The target is acyl carrier protein from Colwellia, or possibly one domain of it.

Target sequence: MLVKQTIINFIQEKTHSNDIDLEMSLFASIKSFDFMMLMLDLEQKFNIALPLEEAFELSTHNICQFITWVEKHAN

Starting minibinder sequence: SSRERWRRALKRHLEFLVLIAEKLGVDFSDVVELIRAFRRSGGSEEELRELAQKADDFYENTILPAIEREERRERRRRR

In silico complex, binder last:
């Protein structure tokens, strides 16, 4: 829950939108540089490691799948 | 600081671009030059923003199209 909220808040801040579609592609929502900032923020906040090779896999493309992937690493 | 956060994000972004380009077999000599410029950088905000924009441009113009081509190729092999 805290992971999901953190990710959504980041995306809302970067897109200036309160209306986030979890089925939308993460890379369609934010630039790749902002994605790297989000990754660093998550690693620091939750004290976890998020492997870049796994992040590249297509299964982390939509926002919902990305949240699930990060939650897996946070537990 | 905000600048330090930006520097770390940019460093990781450049590493990400090399990783992806290598896996896709895409020429990444432009990214190598960005890494060299990053290492030589005194860390001015303007310089870091310029490097970040160039890294985003490489992703959008080179990496993303290569991913789409690879996805089309995989679908054809599975038919």
């Amino acid at each position: 829950m805290l992971v999901k909220q953190t990710i959504i808040n980041f995306i809302q801040e970067k897109t200036h939108s309160n209306d986030i579609d979890l089925e939308m592609s993460l890379f369609a929502s934010i630039k790749s540089f902002d994605f790297m900032m989000l990754m660093l923020d998550l690693e620091q906040k939750f004290n976890i490691a998020l492997p870049l090779e796994e992040a590249f896999e297509l299964s982390t493309h939509n926002i919902c799948q990305f949240i699930t992937w990060v939650e897996k690493h946070a537990n | 600081s905000s600048r330090e956060r930006w520097r770390r994000a940019l460093k990781r972004h450049l590493e990400f671009l090399v990783l992806i380009a290598e896996k896709l077999g895409v020429d990444f000599s432009d990214v190598v030059e960005l890494i060299r410029a990053f290492r030589r950088s005194g860390g001015s905000e303007e310089e870091l923003r310029e490097l970040a924009q160039k890294a985003d441009d490489f992703y959008e113009n080179t990496i993303l199209p290569a991913i789409e081509r690879e996805e089309r190729r995989e679908r054809r092999r599975r038919r």

All structures and binding outcomes here are computed predictions, not measurements.

Does editing the binder from H to F at position 13, Y to I at 59 and E to V at 71 gain or lose predicted affinity? H13 hydrogen-bonds to target S32 and touches F33 and M36, Y59 meets target F27 and S32, and E71 has no steady partner. It loses affinity. No reliable pose emerges, perhaps because phenylalanine cannot make the hydrogen bond. The starting sequence remains the working design, the base for further edits.

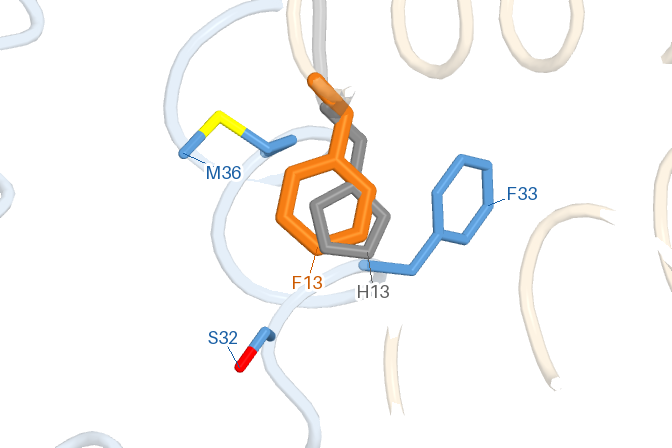
H to F at binder position 13, with the old side chain gray, the new one orange, and target S32, F33 and M36 blue. Each close-up shows one of several predicted models, with close polar atoms joined by dashes; the description keeps to bonds found in a majority of the models.

Do W to L at position 6 and H to Q at 13 strengthen or weaken the modelled complex? Both sit in the first helix, W6 against target F33 and H13 bonded to target S32. They strengthen it, and both carry forward. L6 and Q13 keep their predecessors' partners, and binder D56 adds a hydrogen bond to the S32 backbone, though binder R12 and K23 lose some contacts. Flexible, polar glutamine may suit this spot, but neither edit is tested alone.

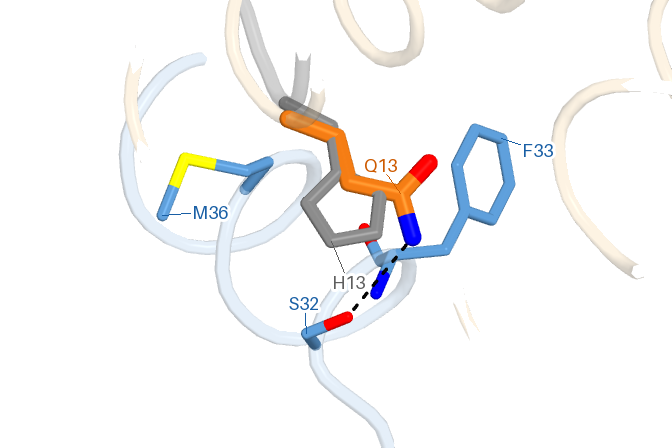
H to Q at position 13, with target S32, F33 and M36.

Is a mutant with F to L at position 16, K to W at 23 and E to T at 60 a predicted improvement? F16 nestles among target F27, F35, M36 and F56, while K23 touches target F56 and E60 grazes target K31. No, it is a large regression, with no dependable pose. Leucine may fill the hydrophobic patch less well than a ring.

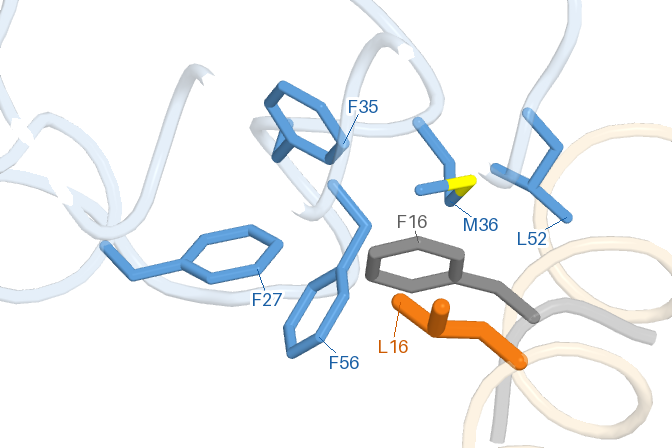
F to L at position 16, with target F27, F35, M36, L52 and F56.

Where does a mutant with A to N at position 9, D to P at 56 and Y to F at 59 stand in predicted binding? A9 faces target F33 and M37, D56 hydrogen-bonds to target S32 and F33, and Y59 meets target F27 and S32. It falls far behind the working design, and its placement is uncertain. Proline cannot make those bonds and probably distorts the third helix.

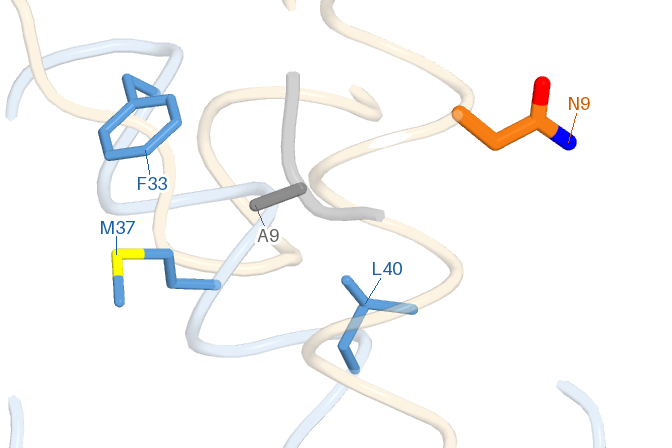
A to N at position 9, laid onto the earlier design's pose, with target F33, M37 and L40.

Is predicted affinity gained or lost with L to F at position 10, R to K at 12 and Q to N at 13? L10 grazes target F33, R12 forms a salt bridge with target E43, and Q13 bonds to target S32. Much is lost. F10 still only grazes F33 and N13 keeps its bond, but K12 lacks the salt bridge and binder D56 loses a bond to S32. The shorter side chains may reach their partners less well.

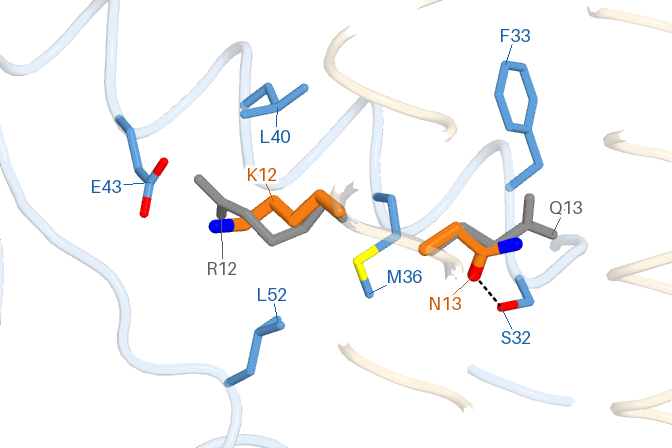
R to K at position 12 and Q to N at 13, with target S32, F33, M36, L40, E43 and L52.

Do R to K at position 5 and E to Q at 60 strengthen or weaken the predicted complex? R5 lies against target M37 and pairs with D41, while E60 brushes target K31. They weaken it greatly. K5 keeps both interactions and Q60 gives up only a faint touch, so the contacts do not explain the size of the drop.

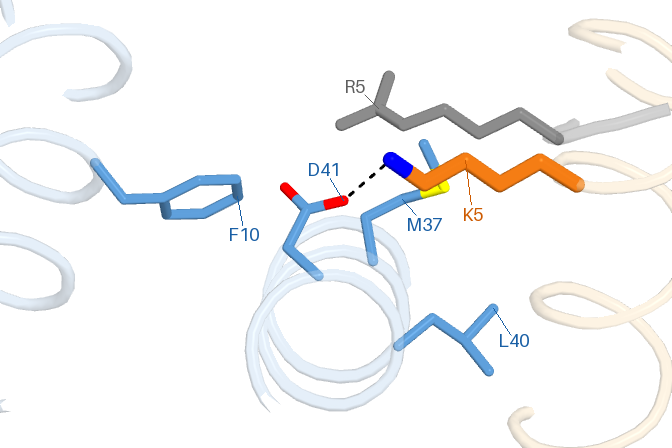
R to K at position 5, with target F10, M37, L40 and D41.

Do E to F at position 15, F to W at 16 and L to K at 19 improve predicted binding? E15 grazes target L52, F16 occupies the hydrophobic patch, and L19 rests on target L52 and E53. No, binding regresses. W16 trades target F27 and F35 for S32 and L52, while F15 and K19 find no steady partner. The larger ring may fit less snugly.

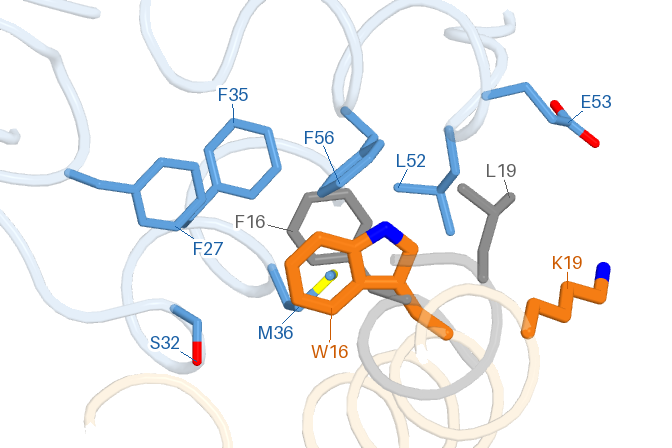
F to W at position 16 and L to K at 19, with target F27, S32, F35, M36, L52, E53 and F56.

Where do L to I at position 19 and D to M at 56 leave predicted binding? L19 touches target L52 and E53, and D56 bonds to target S32 and the F33 backbone. The mutant is far behind, without a credible pose. Methionine probably cannot replace a carboxylate that accepts backbone hydrogen bonds.

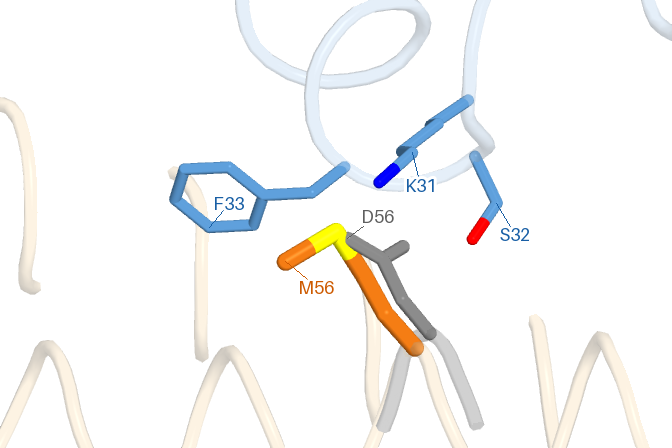
D to M at position 56, with target K31, S32 and F33.

Does a mutant with R to I at position 5, L to Y at 19 and K to R at 23 gain or lose predicted affinity? R5 pairs with target D41, L19 meets target L52 and E53, and K23 touches target F56. It loses affinity. I5 retains only target M37, Y19 only E53, and R23 has no steady contact. Losing the salt bridge may contribute.

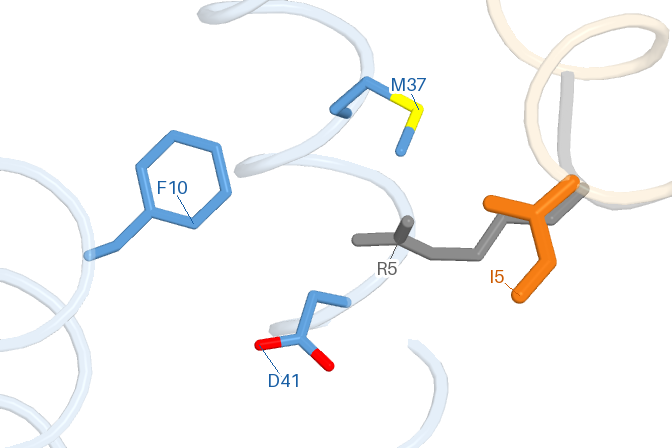
R to I at position 5, with target F10, M37 and D41.

Is the modelled complex strengthened or weakened by F to M at position 16, D to P at 56 and E to R at 60? F16 fills the hydrophobic patch, D56 bonds to target S32 and F33, and E60 lies near target K31. It is much weakened, with no trustworthy pose. Losing the ring, kinking the helix and placing a positive charge beside K31 could each hurt.

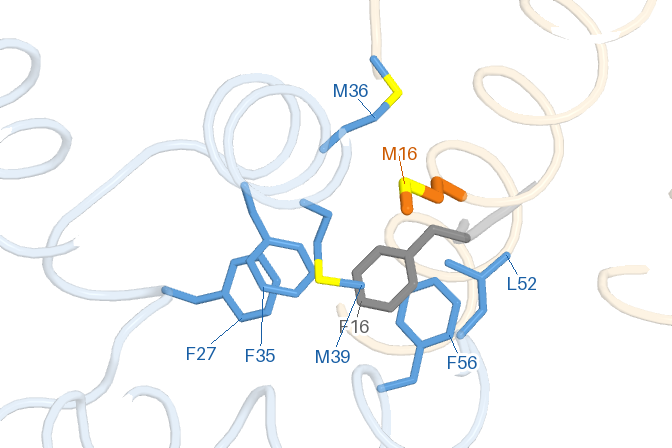
F to M at position 16, with target F27, F35, M36, M39, L52 and F56.

Are L to A at position 6 and L to P at 19 a predicted improvement? L6 covers target F33, and L19 lies on target L52 and E53. No, they bring a steep regression and an unresolved pose. Alanine offers less hydrophobic surface, and proline likely disrupts the first helix.

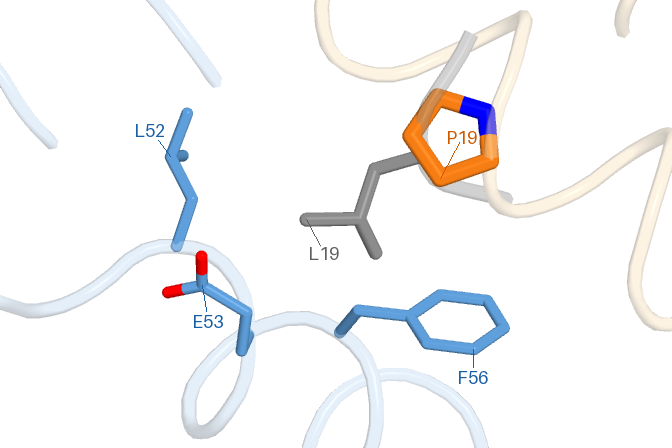
L to P at position 19, with target L52, E53 and F56.

Where does a mutant with A to E at position 9, Q to V at 13 and I to Y at 20 stand in the predictions? A9 faces target F33 and M37, Q13 bonds to target S32, and I20 touches target F56. It stands far behind and cannot be placed reliably. Glutamate may put a charge against a nonpolar surface, while valine cannot keep the hydrogen bond.

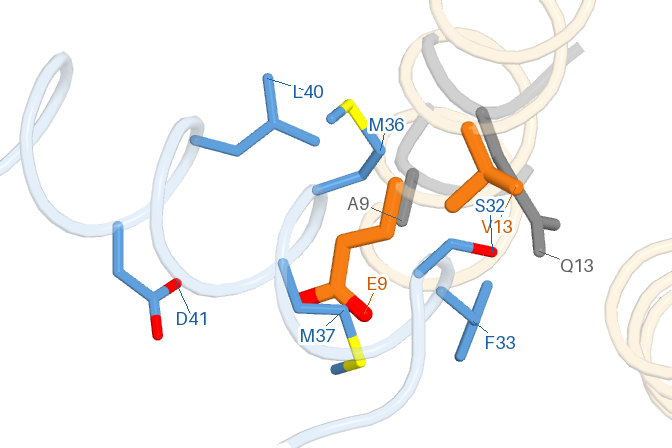
A to E at position 9 and Q to V at 13, laid onto the earlier design's pose, with target S32, F33, M36, M37, L40 and D41.

Is affinity predicted to rise or fall with A to Y at position 9, Q to V at 13 and F to W at 16? The old residues line one face of the first helix, against target S32, F33, M36, M37 and F56. It falls sharply, and no convincing pose appears. Two larger rings may crowd this face.

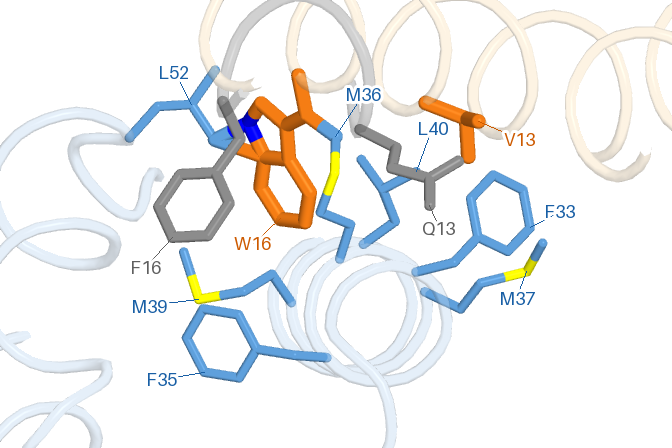
F to W at position 16 and Q to V at 13, with target F33, F35, M36, M37, M39, L40 and L52.

Do I to K at position 35, A to G at 55 and E to F at 71 strengthen or weaken the computed complex? I35 is in the second helix and the others in the third, none steadily touching the target. They strengthen it, and all three join the working design. F71 reaches target T60, G55 grazes target S32, and K35 makes no steady contact. Extra packing at the edge may help, but the credit cannot be divided.

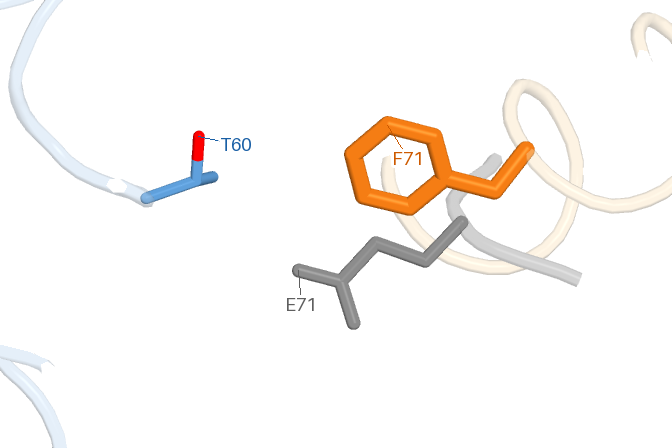
E to F at position 71, with target T60.

Do R to T at position 5, I to A at 20 and L to M at 64 improve modelled binding? R5 pairs with target D41, I20 touches target F56, and L64 has no steady partner. No, they cause a large regression. A20 still meets F56 and M64 adds no contact, but T5 loses the salt bridge and binder F71 leaves target T60. Threonine is probably a poor substitute for the long, charged arginine.

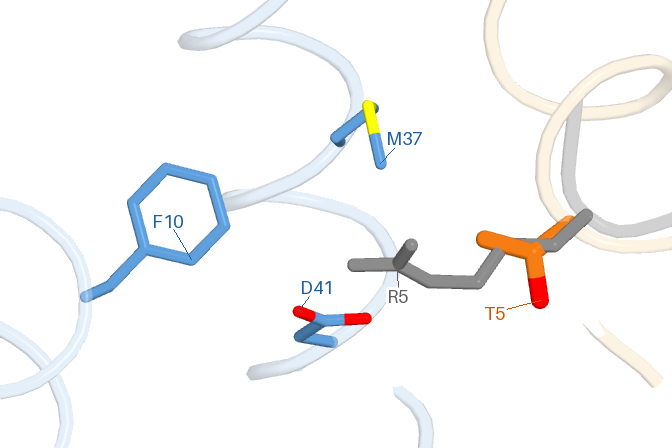
R to T at position 5, with target F10, M37 and D41.

Where do L to Y at position 19, I to A at 20 and Y to H at 59 put predicted binding? L19 meets target L52 and E53, I20 target F56, and Y59 target F27 and S32. The mutant is far ahead and becomes the working design. Y19 now touches E53 and F56, while A20 and H59 keep the old partners. Binder L64 and I67 gain F27 and F56, respectively. Y19 and A20 each appeared in a losing mutant, so context seems to matter: alanine may make room for tyrosine beside F56, though H59 could also contribute.

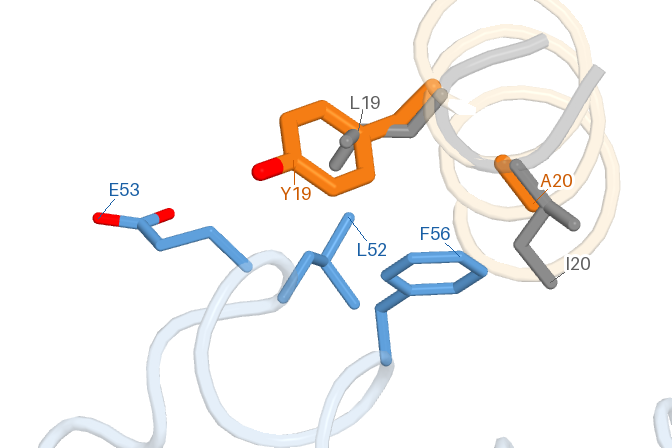
L to Y at position 19 and I to A at 20, with target L52, E53 and F56.

Do A to S at position 9, E to V at 60 and F to L at 71 gain or lose predicted affinity? A9 faces target F33 and M37, E60 now forms a salt bridge with target K31, and F71 no longer has a steady contact. They lose a great deal, leaving the pose in doubt. Valine cannot pair with K31, and even serine may be too polar at 9.

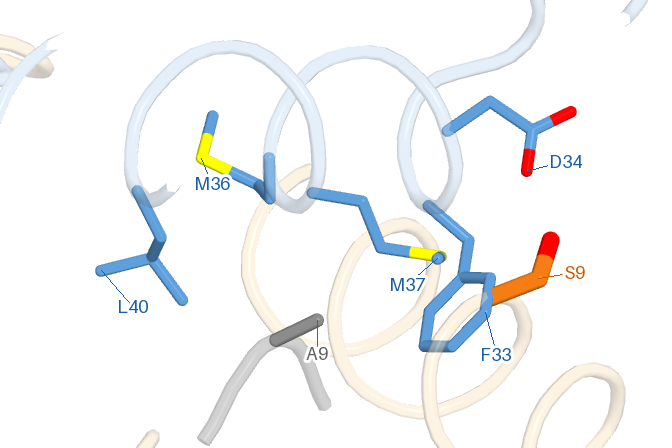
A to S at position 9, laid onto the earlier design's pose, with target F33, D34, M36, M37 and L40.

Do R to K at position 5 and A to M at 20 strengthen or weaken the predicted complex? R5 pairs with target D41, and A20 sits against target F56. They weaken it markedly. K5 keeps the salt bridge and M20 touches F56, but binder F16, Y19 and I67 all lose that ring. Methionine may crowd them out, although lysine at 5 also featured in an earlier loss.

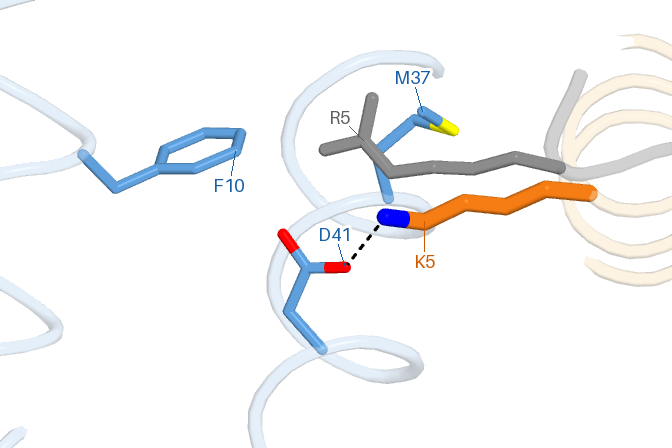
R to K at position 5, with target F10, M37 and D41.

The best design overall carries L6, Q13, Y19, A20, K35, G55, H59 and F71. It is predicted to bind far better than the start, with a confidently modelled interface.

Final sequence: SSRERLRRALKRQLEFLVYAAEKLGVDFSDVVELKRAFRRSGGSEEELRELAQKGDDFHENTILPAIEREFRRERRRRR

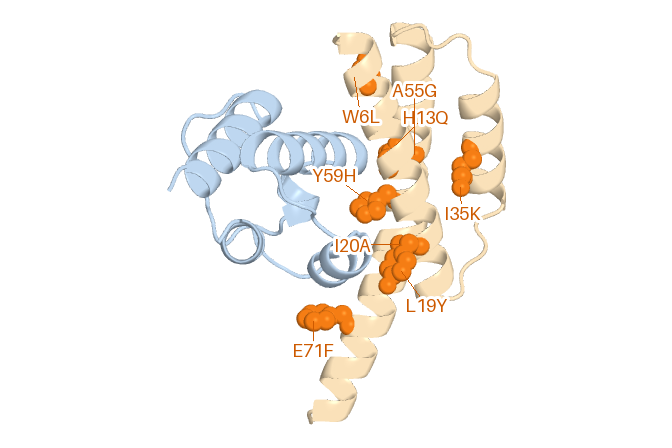
The whole final complex, with the target pale blue, the binder pale orange, and side chains that differ from the start as orange spheres.

The predictions favor a binder whose first and third helices cover the target's hydrophobic F27, F33, M36, M37, L52 and F56. That means leucine at binder position 6, a small nonpolar alanine at 9, phenylalanine at 16, and tyrosine at 19 paired with alanine at 20. Histidine at 59, leucine at 64 and isoleucine at 67 extend the coverage.

They also favor polar anchors: glutamine at 13 for target S32, aspartate at 56 for S32 and the F33 backbone, arginines at 5 and 12 for target D41 and E43, and glutamate at 60 for target K31. They disfavor helix prolines, larger or polar residues at 9, replacements for F16, crowding at 20, and even lysine for those arginines. Because every mutant combines edits, each single-position preference remains an inference.